How can an antibody grip a surface where greasy side chains lie among charged ones? This mostly helical site on the phosphocarrier protein HPr from Negativicutes mixes isoleucine, leucine and phenylalanine with arginine, lysine and acidic residues. Covering nonpolar groups is generally favorable, but any polar neighbor that loses its water needs something in return.

The target sequence is: MCQTVHCAVKGRLVGFRFILDGSDCIMTQEVVTIENKTGIHARPASIFVQTATKFKSKIQLKAKGKTVDAKSILMIMSLGLVKGTEITILADGPDEADAVKALKDLVDSKFGEE

The starting binder, an antibody Fv, is: VH: QVQLVQSGAEVKKPGASVKVSCKASGYDFKHFLINWMRQAPGQGLEWMGWIYPVVDLTTYADKFQGRVTFTLDTSISTAYMELSRLRSDDTAVYYCARSPVSSTNPAVNKWGQGTLVTVSS VL: DVVMTQSPLSLPVTLGQPASISCRSSQSLLYDDDKNDLHWYLQKPGQSPQLLIYLASKRAWGVPDRFSGSGSGTDFTLKISRVEAEDVGVYYCMQDLDLRPTFGQGTKLEIK

Predicted complex (target, then binder):
């Protein structure tokens, strides 16, 4: 499920949103569950980060009450993302929708695992 | 059964380009890496890079950066490798091969039959 | 790049005798504290390479149990307990720790 979150002064599409400093901040997010056996560590983490780095958008991953830079291998590894973990992928920038879709598709593919 | 079937042998002159195809069958094409390797006559194996179809992500070995391009046609489960500005020392058998990303069985595990590219004046 | 060094490069063996091939990497291939991203391939004459051993010691499907792999970190060994005629070819070790594979030079196994 892909959800666009708008940080705008007016014209909110889903009711009230927080306004930060008056900037128009639009981001796209998606929730996905990790289904591959080994989770997102080592080689899956490397591919995840490399995929995220293709995009110009700022990309974050939220899991277990923490939000980290999805373009940092060390931060991604620090979350301990195992099978069954629910993650939220957030992107903000010119290619945010493409970024979220690519990373969701990657996780849904189980990184070529069962 | 998993198969990777490559295009036929090519003869090229120095300075030309060559494009080798690799058609996959018997598995979900989008979910595995396609690696490209080459092997000069009587020599060992050399990795050129890979492409990951699900996210259209490419990585090239440093030696080939700027000369090699990987592309896909996912509608026919086919990967392509194009090598430009050919030199005589690019004469080799070129292989495509698939591998999972996974850490539990990470090895390159299926290879195409190879494509001989001969570069001669 | 991780440099993989094999020895010997030429290995003549009497049929039915054991064979041993060494592979050394320029840096540790150990990850997750217990896995080594080191794999062995056989390229029979006129054929594409085929996977024999993955993760240093695990036999690929269909590989006879006379093939075994061992080692950790930087030093690895492939052993064939009894060489058969069908084992002739070139053996390669390969690492792919960061999804950037490099191969050893190859060991050509021949029957004396």
């Amino acid at each position: 499920m892909c959800q666009t979150v708008h940080c705008a002064v007016k014209g909110r599409l889903v009711g009230f949103r927080f306004i930060l400093d008056g900037s128009d901040c639009i981001m796209t997010q998606e929730v996905v569950t990790i289904e591959n056996k080994t989770g997102i560590h080592a080689r899956p983490a490397s591919i995840f980060v490399q995929t995220a780095t293709k995009f110009k958008s700022k990309i974050q991953l939220k899991a277990k009450g923490k939000t980290v830079d999805a373009k940092s291998i060390l931060m991604i590894m620090s979350l301990g993302l195992v099978k069954g973990t629910e993650i939220t992928i957030l992107a903000d920038g010119p290619d945010e929708a493409d970024a979220v879709k690519a990373l969701k598709d990657l996780v849904d593919s189980k990184f070529g695992e069962e | 059964q998993v198969q990777l079937v490559q295009s036929g042998a090519e003869v090229k002159k120095p300075g030309a380009s060559v494009k080798v195809s690799c058609k996959a069958s018997g598995y979900d094409f989008k979910h595995f890496l396609i690696n490209w390797m080459r092997q000069a006559p009587g020599q060992g194996l050399e990795w050129m890079g890979w492409i990951y179809p699900v996210v259209d992500l490419t990585t090239y070995a440093d030696k080939f950066q700027g000369r090699v391009t990987f592309t896909l046609d996912t509608s026919i489960s086919t990967a392509y490798m194009e090598l430009s500005r050919l030199r005589s020392d690019d004469t080799a058998v070129y292989y495509c091969a698939r591998s999972p990303v996974s850490s539990t069985n990470p090895a390159v595990n299926k290879w195409g039959q190879g494509t001989l590219v001969t570069v001669s004046s | 790049d991780v440099v993989m060094t094999q020895s010997p490069l030429s290995l003549p063996v009497t049929l039915g005798q054991p064979a041993s091939i060494s592979c050394r990497s320029s840096q540790s291939l150990l990850y997750d504290d217990d896995k080594n991203d080191l794999h062995w391939y056989l390229q029979k004459p006129g054929q594409s390479p085929q996977l024999l051993i993955y993760l240093a010691s695990k036999r690929a499907w269909g590989v006879p149990d006379r093939f075994s792999g061992s080692g950790s970190g930087t030093d690895f060994t492939l052993k064939i307990s009894r060489v058969e005629a069908e084992d002739v070819g070139v053996y390669y070790c390969m690492q792919d720790l960061d999804l950037r594979p490099t191969f050893g030079q190859g060991t050509k196994l021949e029957i004396k």

All structures and effects on binding here are a prediction model's plausible guesses, and none is measured. Binder residues are marked VH or VL, and all others belong to HPr. Numbering runs sequentially along each chain.

Q: What does VH Asp56→Leu, in CDR-H2, do to the starting design?

A: Predicted binding is about the same. Both residues hydrogen-bond to HPr Lys54 through their backbone, which probably explains why the side chain matters little. The start remains the best design so far.

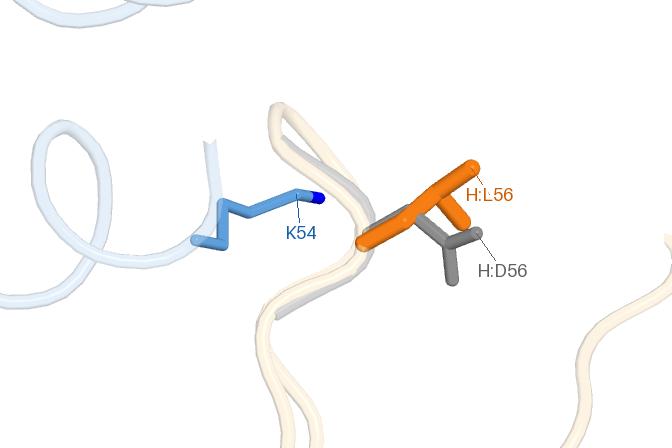
VH Asp56→Leu beside HPr Lys54, with the old side chain gray, the new one orange and target residues blue. Each close-up shows one of several predicted models, with close polar atoms joined by dashes; the text counts only contacts that most of the models share.

Q: How does VH His31→Lys, in CDR-H1, compare?

A: It scores about level with the start and is not kept. Histidine rests against HPr Ser109, while lysine only grazes Ser109, Phe111 and Gly112. The histidine's packing therefore seems to contribute little.

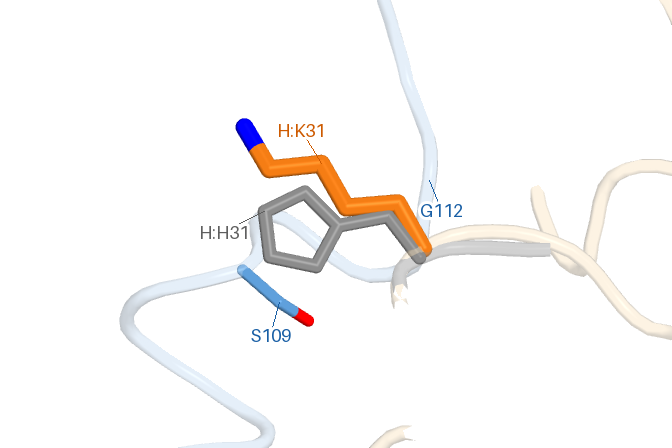
VH His31→Lys with HPr Ser109 and Gly112.

Q: What follows from VH Val54→Ile, in CDR-H2?

A: No real change is predicted, so valine stays. Packing against HPr Asp105 gives way to glancing contact with Asp105, Leu106 and Ser109. There appears to be room for the extra carbon, but no reward for it.

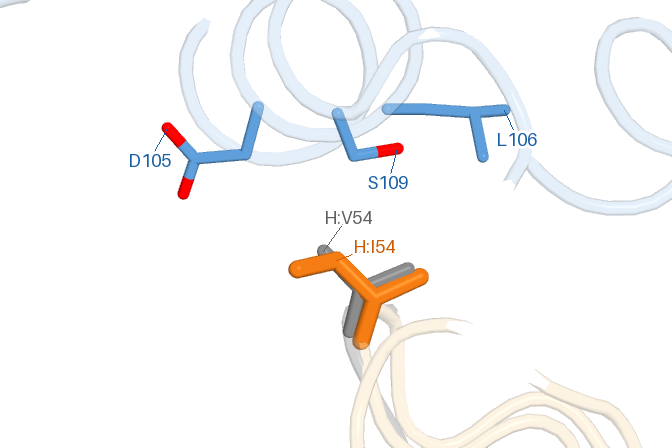
VH Val54→Ile with HPr Asp105, Leu106 and Ser109.

Q: What about the same edit next door, VH Val55→Ile?

A: This design is expected to be a much weaker binder and is dropped. Valine nestles against HPr Thr51, Ala102 and Leu106, all on helices, while its backbone hydrogen-bonds to Lys54. With isoleucine, the antibody cannot be placed reliably on the target. The likely reason is a recess too snug for a longer branch.

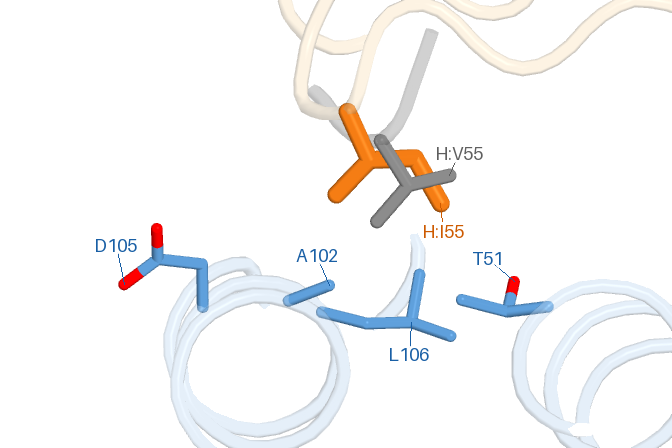
VH Val55→Ile with HPr Thr51, Ala102, Asp105 and Leu106.

Q: How does a polar edit there, VH Val55→Asn, fare?

A: It brings a large predicted loss, and valine stays. No dependable binding arrangement emerges. Asparagine is close to valine in size, but its amide is presumably a poor partner for the nonpolar surfaces of HPr Ala102 and Leu106.

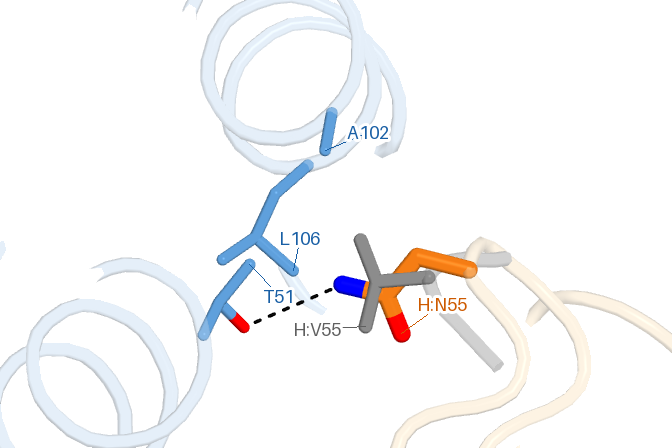
VH Val55→Asn with HPr Thr51, Ala102 and Leu106.

Q: In CDR-H3, what is the effect of VH Val101→Trp?

A: The design scores far below the start and is set aside. Valine fits among HPr Arg43, Pro44, Ile47 and Phe111, whereas tryptophan leaves the complex uncertain. Its bulky indole probably cannot fit a space that a small branched side chain already fills.

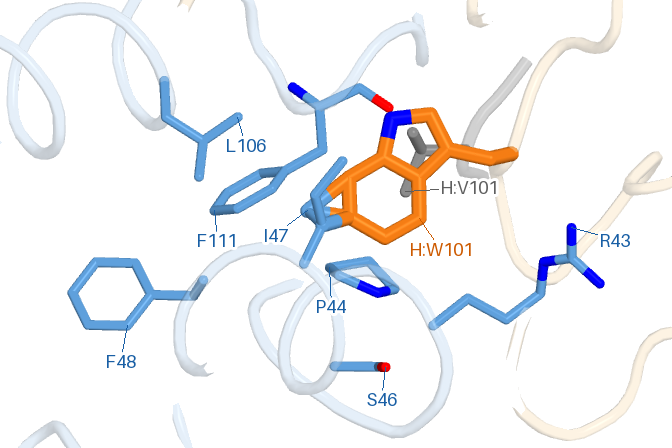
VH Val101→Trp with HPr Arg43, Pro44, Ile47, Phe111 and nearby residues.

Q: In CDR-L1, what does VL Asp37→Leu do?

A: It gives a predicted gain, making this the best design so far. Aspartate forms a salt bridge with HPr Arg43, and leucine packs against that arginine instead. VL Tyr31 also gains packing against Arg43 and a hydrogen bond to its backbone, while VH Pro106 stops packing there. Arginine offers a hydrocarbon stem as well as a charge, and VL Asp96 already pairs with the charge. Leucine may thus cover the arginine without the cost of stripping water from another carboxylate.

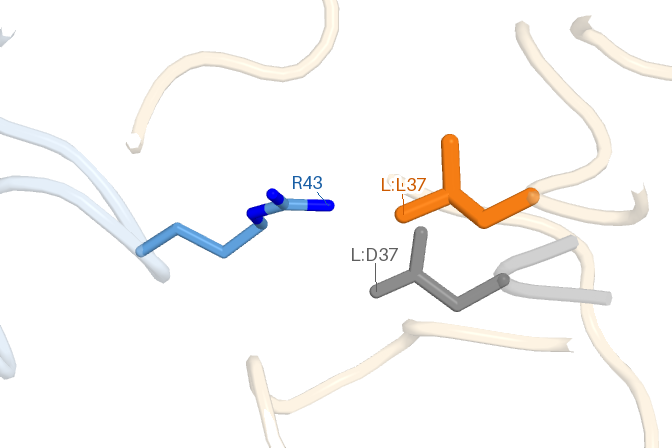
VL Asp37→Leu with HPr Arg43.

Q: With VL Leu37 carried forward, what comes of VH Val101→Asp?

A: A much weaker binder is expected, so valine is retained. It lies against HPr Arg43, Pro44, Ile47 and Phe111, and its backbone hydrogen-bonds to Arg43. Aspartate yields no trustworthy model of the complex. Despite the nearby arginine, burying a charge among mostly nonpolar groups is probably too costly.

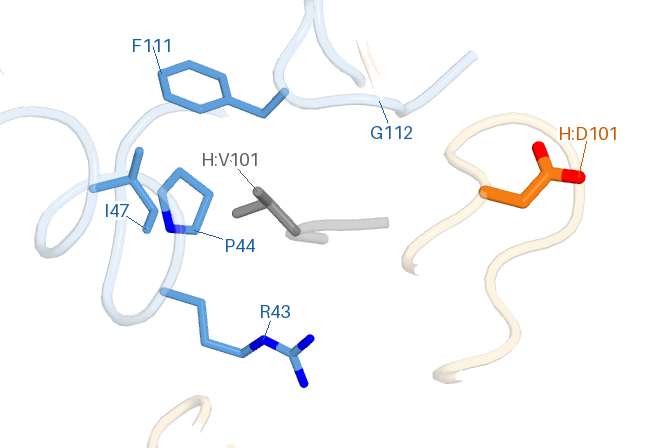
VH Val101→Asp, laid onto the earlier design's pose, with HPr Arg43, Pro44, Ile47, Phe111 and Gly112.

Q: How does VH Val55→Ile behave now that VL Leu37 is present?

A: It scores far below the best design so far and is again dropped. Valine's fit against HPr Thr51, Ala102 and Leu106 gives way to an unreliable placement. The VL edit apparently does nothing to relax the demand on shape here.

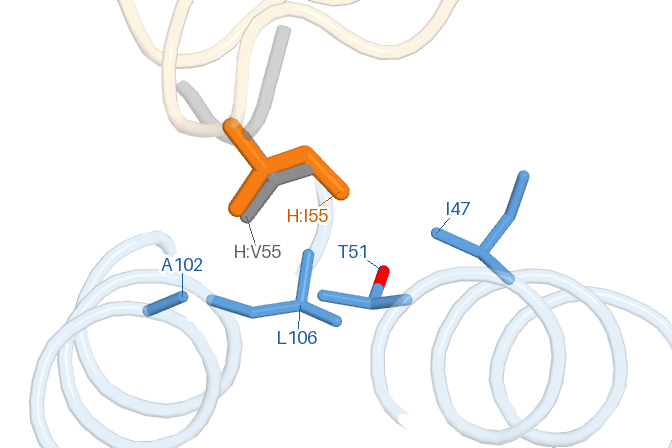
VH Val55→Ile with HPr Ile47, Thr51, Ala102 and Leu106.

Q: In CDR-L3, what happens with VL Asp96→Ser?

A: The predicted loss is large, and the edit is not kept. Serine preserves the backbone hydrogen bond to HPr Arg43, but the salt bridge goes, and VL Leu37 no longer packs against the arginine. Charge need not be the cause: serine may simply be too short to support the arrangement around Arg43.

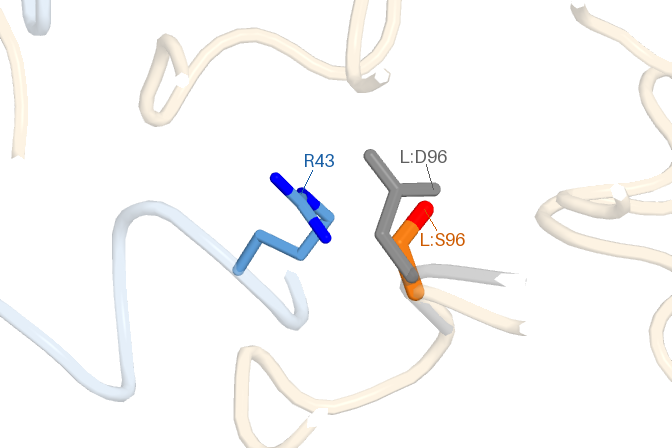
VL Asp96→Ser with HPr Arg43.

Q: What if the charge is reversed, with VL Asp96→Lys?

A: This design is expected to be a far weaker binder and is discarded. Where aspartate holds HPr Arg43 by a salt bridge and a backbone hydrogen bond, lysine gives no convincing complex. A long, positive side chain would plausibly both crowd and repel the arginine.

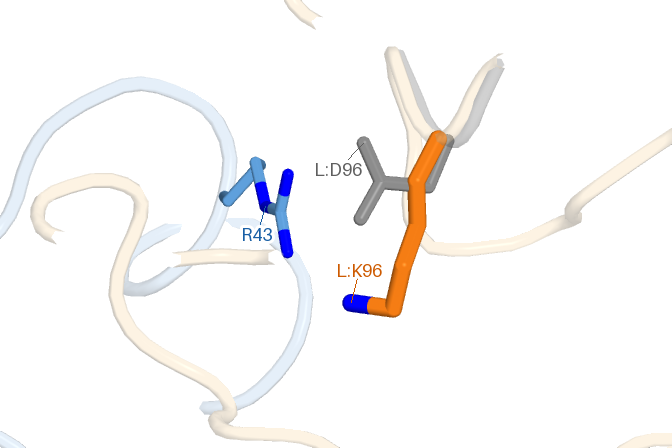
VL Asp96→Lys, laid onto the earlier design's pose, with HPr Arg43.

Q: In CDR-H2, what is the result of VH Tyr52→His?

A: A large loss is predicted, and tyrosine stays. Its ring lies against HPr Ile47 and Leu106, whereas histidine leaves the antibody's position in doubt. The smaller, more polar ring probably covers these nonpolar side chains poorly.

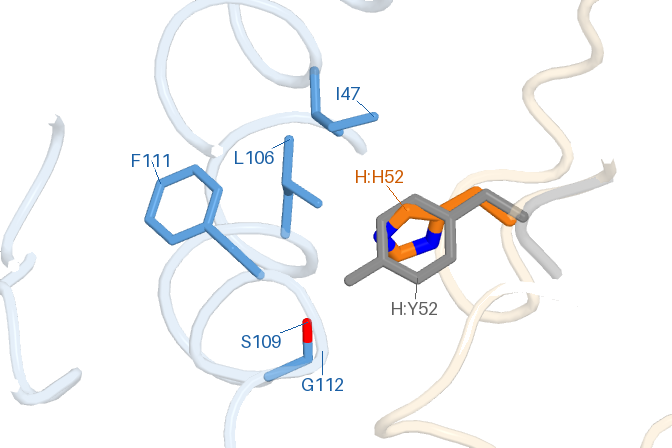
VH Tyr52→His with HPr Ile47, Leu106, Ser109, Phe111 and Gly112.

Q: Back in CDR-H3, how does VH Ser102→Ile compare?

A: It scores below the best design so far, so serine stays. Serine touches HPr Glu113 and hydrogen-bonds to it. Isoleucine packs against Pro44, Phe111 and Glu113 but loses that bond, and VH Val101 loses its packing against Ile47. The added bulk apparently does not repay the missing hydroxyl and the disturbed neighbor.

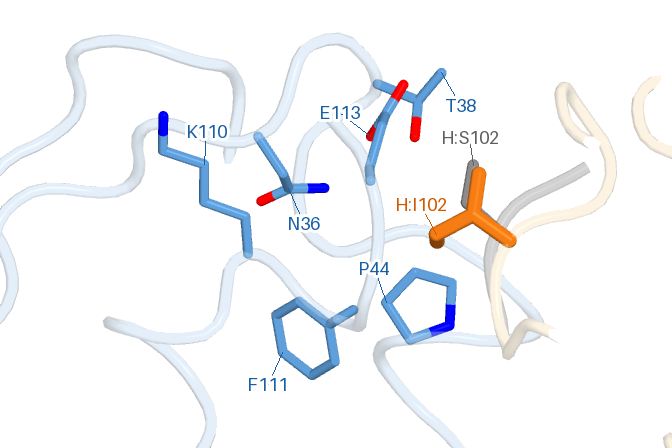
VH Ser102→Ile with HPr Pro44, Phe111, Glu113 and nearby residues.

Q: What does VH Pro100→Tyr do in the same loop?

A: Predicted binding is essentially unchanged, and proline is retained. Proline only brushes HPr Arg43 and Gly112, and tyrosine brushes Arg43 alone. Elsewhere, packing is lost between VH His31 and Ser109, VH Val54 and Asp105, and VH Val101 and Ile47. The contacts do not explain why these losses carry no evident cost.

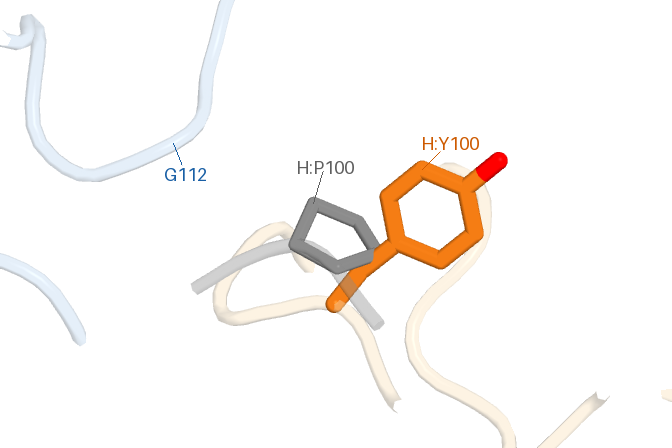
VH Pro100→Tyr with HPr Gly112.

Q: How does VL Asp96→Asn fare?

A: It is expected to be a stronger binder and becomes the best design so far. Asparagine keeps the backbone hydrogen bond to HPr Arg43 and gives up the salt bridge, but unlike serine it leaves the packing of VL Leu37 intact. Aspartate's size and shape therefore seem to matter more than its charge. No new contact accounts for the gain, though a neutral amide may be cheaper to bury.

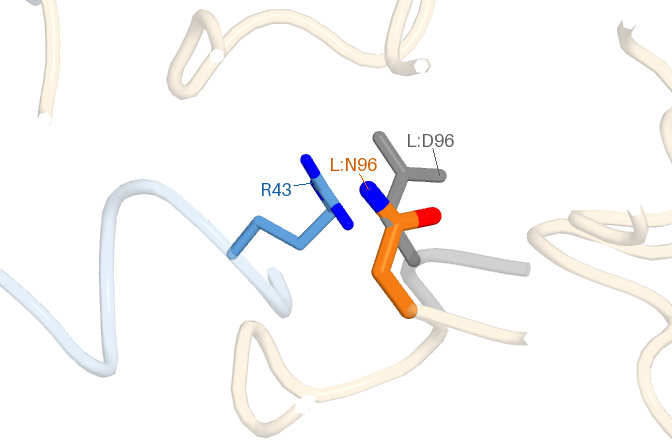
VL Asp96→Asn with HPr Arg43.

Q: With VL Leu37 and VL Asn96 in place, what comes of VH Asp28→Asn, in CDR-H1?

A: It scores far above the best design so far and is kept. Neither residue makes lasting contact with HPr, so direct contacts offer no explanation. Removing a negative charge might ease longer-range repulsion from the acidic end of HPr, but that is conjecture.

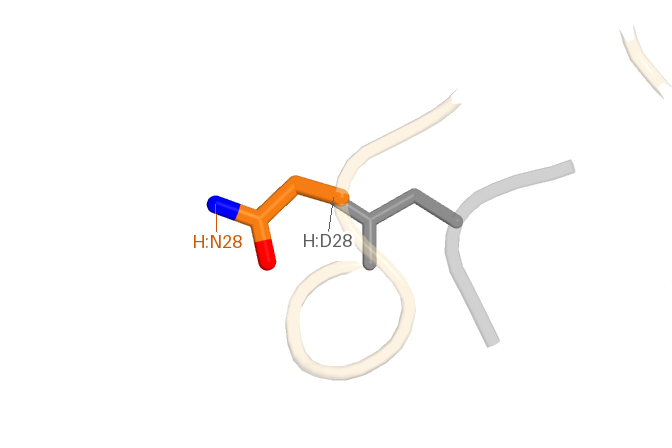
VH Asp28→Asn, with no HPr residue close enough to be drawn.

The best design overall carries VL Asp37→Leu + VL Asp96→Asn + VH Asp28→Asn. It is expected to be a much stronger binder than the start, and its interface is modelled with confidence.

Its sequence is: VH: QVQLVQSGAEVKKPGASVKVSCKASGYNFKHFLINWMRQAPGQGLEWMGWIYPVVDLTTYADKFQGRVTFTLDTSISTAYMELSRLRSDDTAVYYCARSPVSSTNPAVNKWGQGTLVTVSS VL: DVVMTQSPLSLPVTLGQPASISCRSSQSLLYDDDKNLLHWYLQKPGQSPQLLIYLASKRAWGVPDRFSGSGSGTDFTLKISRVEAEDVGVYYCMQNLDLRPTFGQGTKLEIK

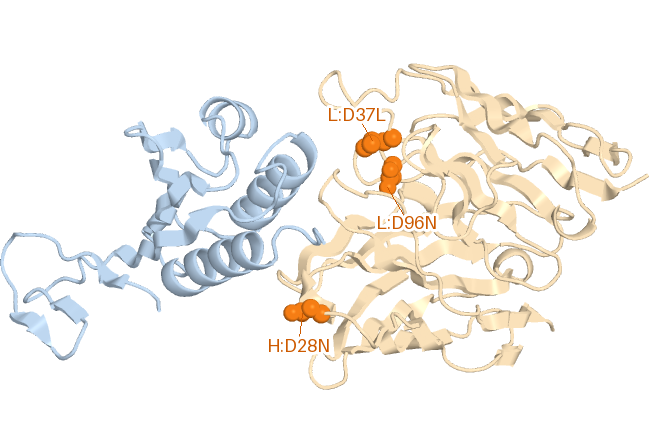
The whole final complex, with HPr pale blue, the binder pale orange and the side chains that differ from the start as orange spheres.

The predictions favor a closely fitted nonpolar core: VH Val55 against HPr Thr51, Ala102 and Leu106, VH Tyr52 across Ile47 and Leu106, and VH Val101 among Arg43, Pro44, Ile47 and Phe111. Around Arg43, they favor leucine packing from VL 37 and an aspartate-sized neutral side chain at VL 96 over the original salt bridges. They also prefer a small hydrogen-bonding residue at VH 102, facing Glu113, and asparagine over aspartate at VH 28. The choices to avoid are larger or polar replacements for either core valine, histidine at VH 52, isoleucine at VH 102, and a very short or positively charged side chain at VL 96.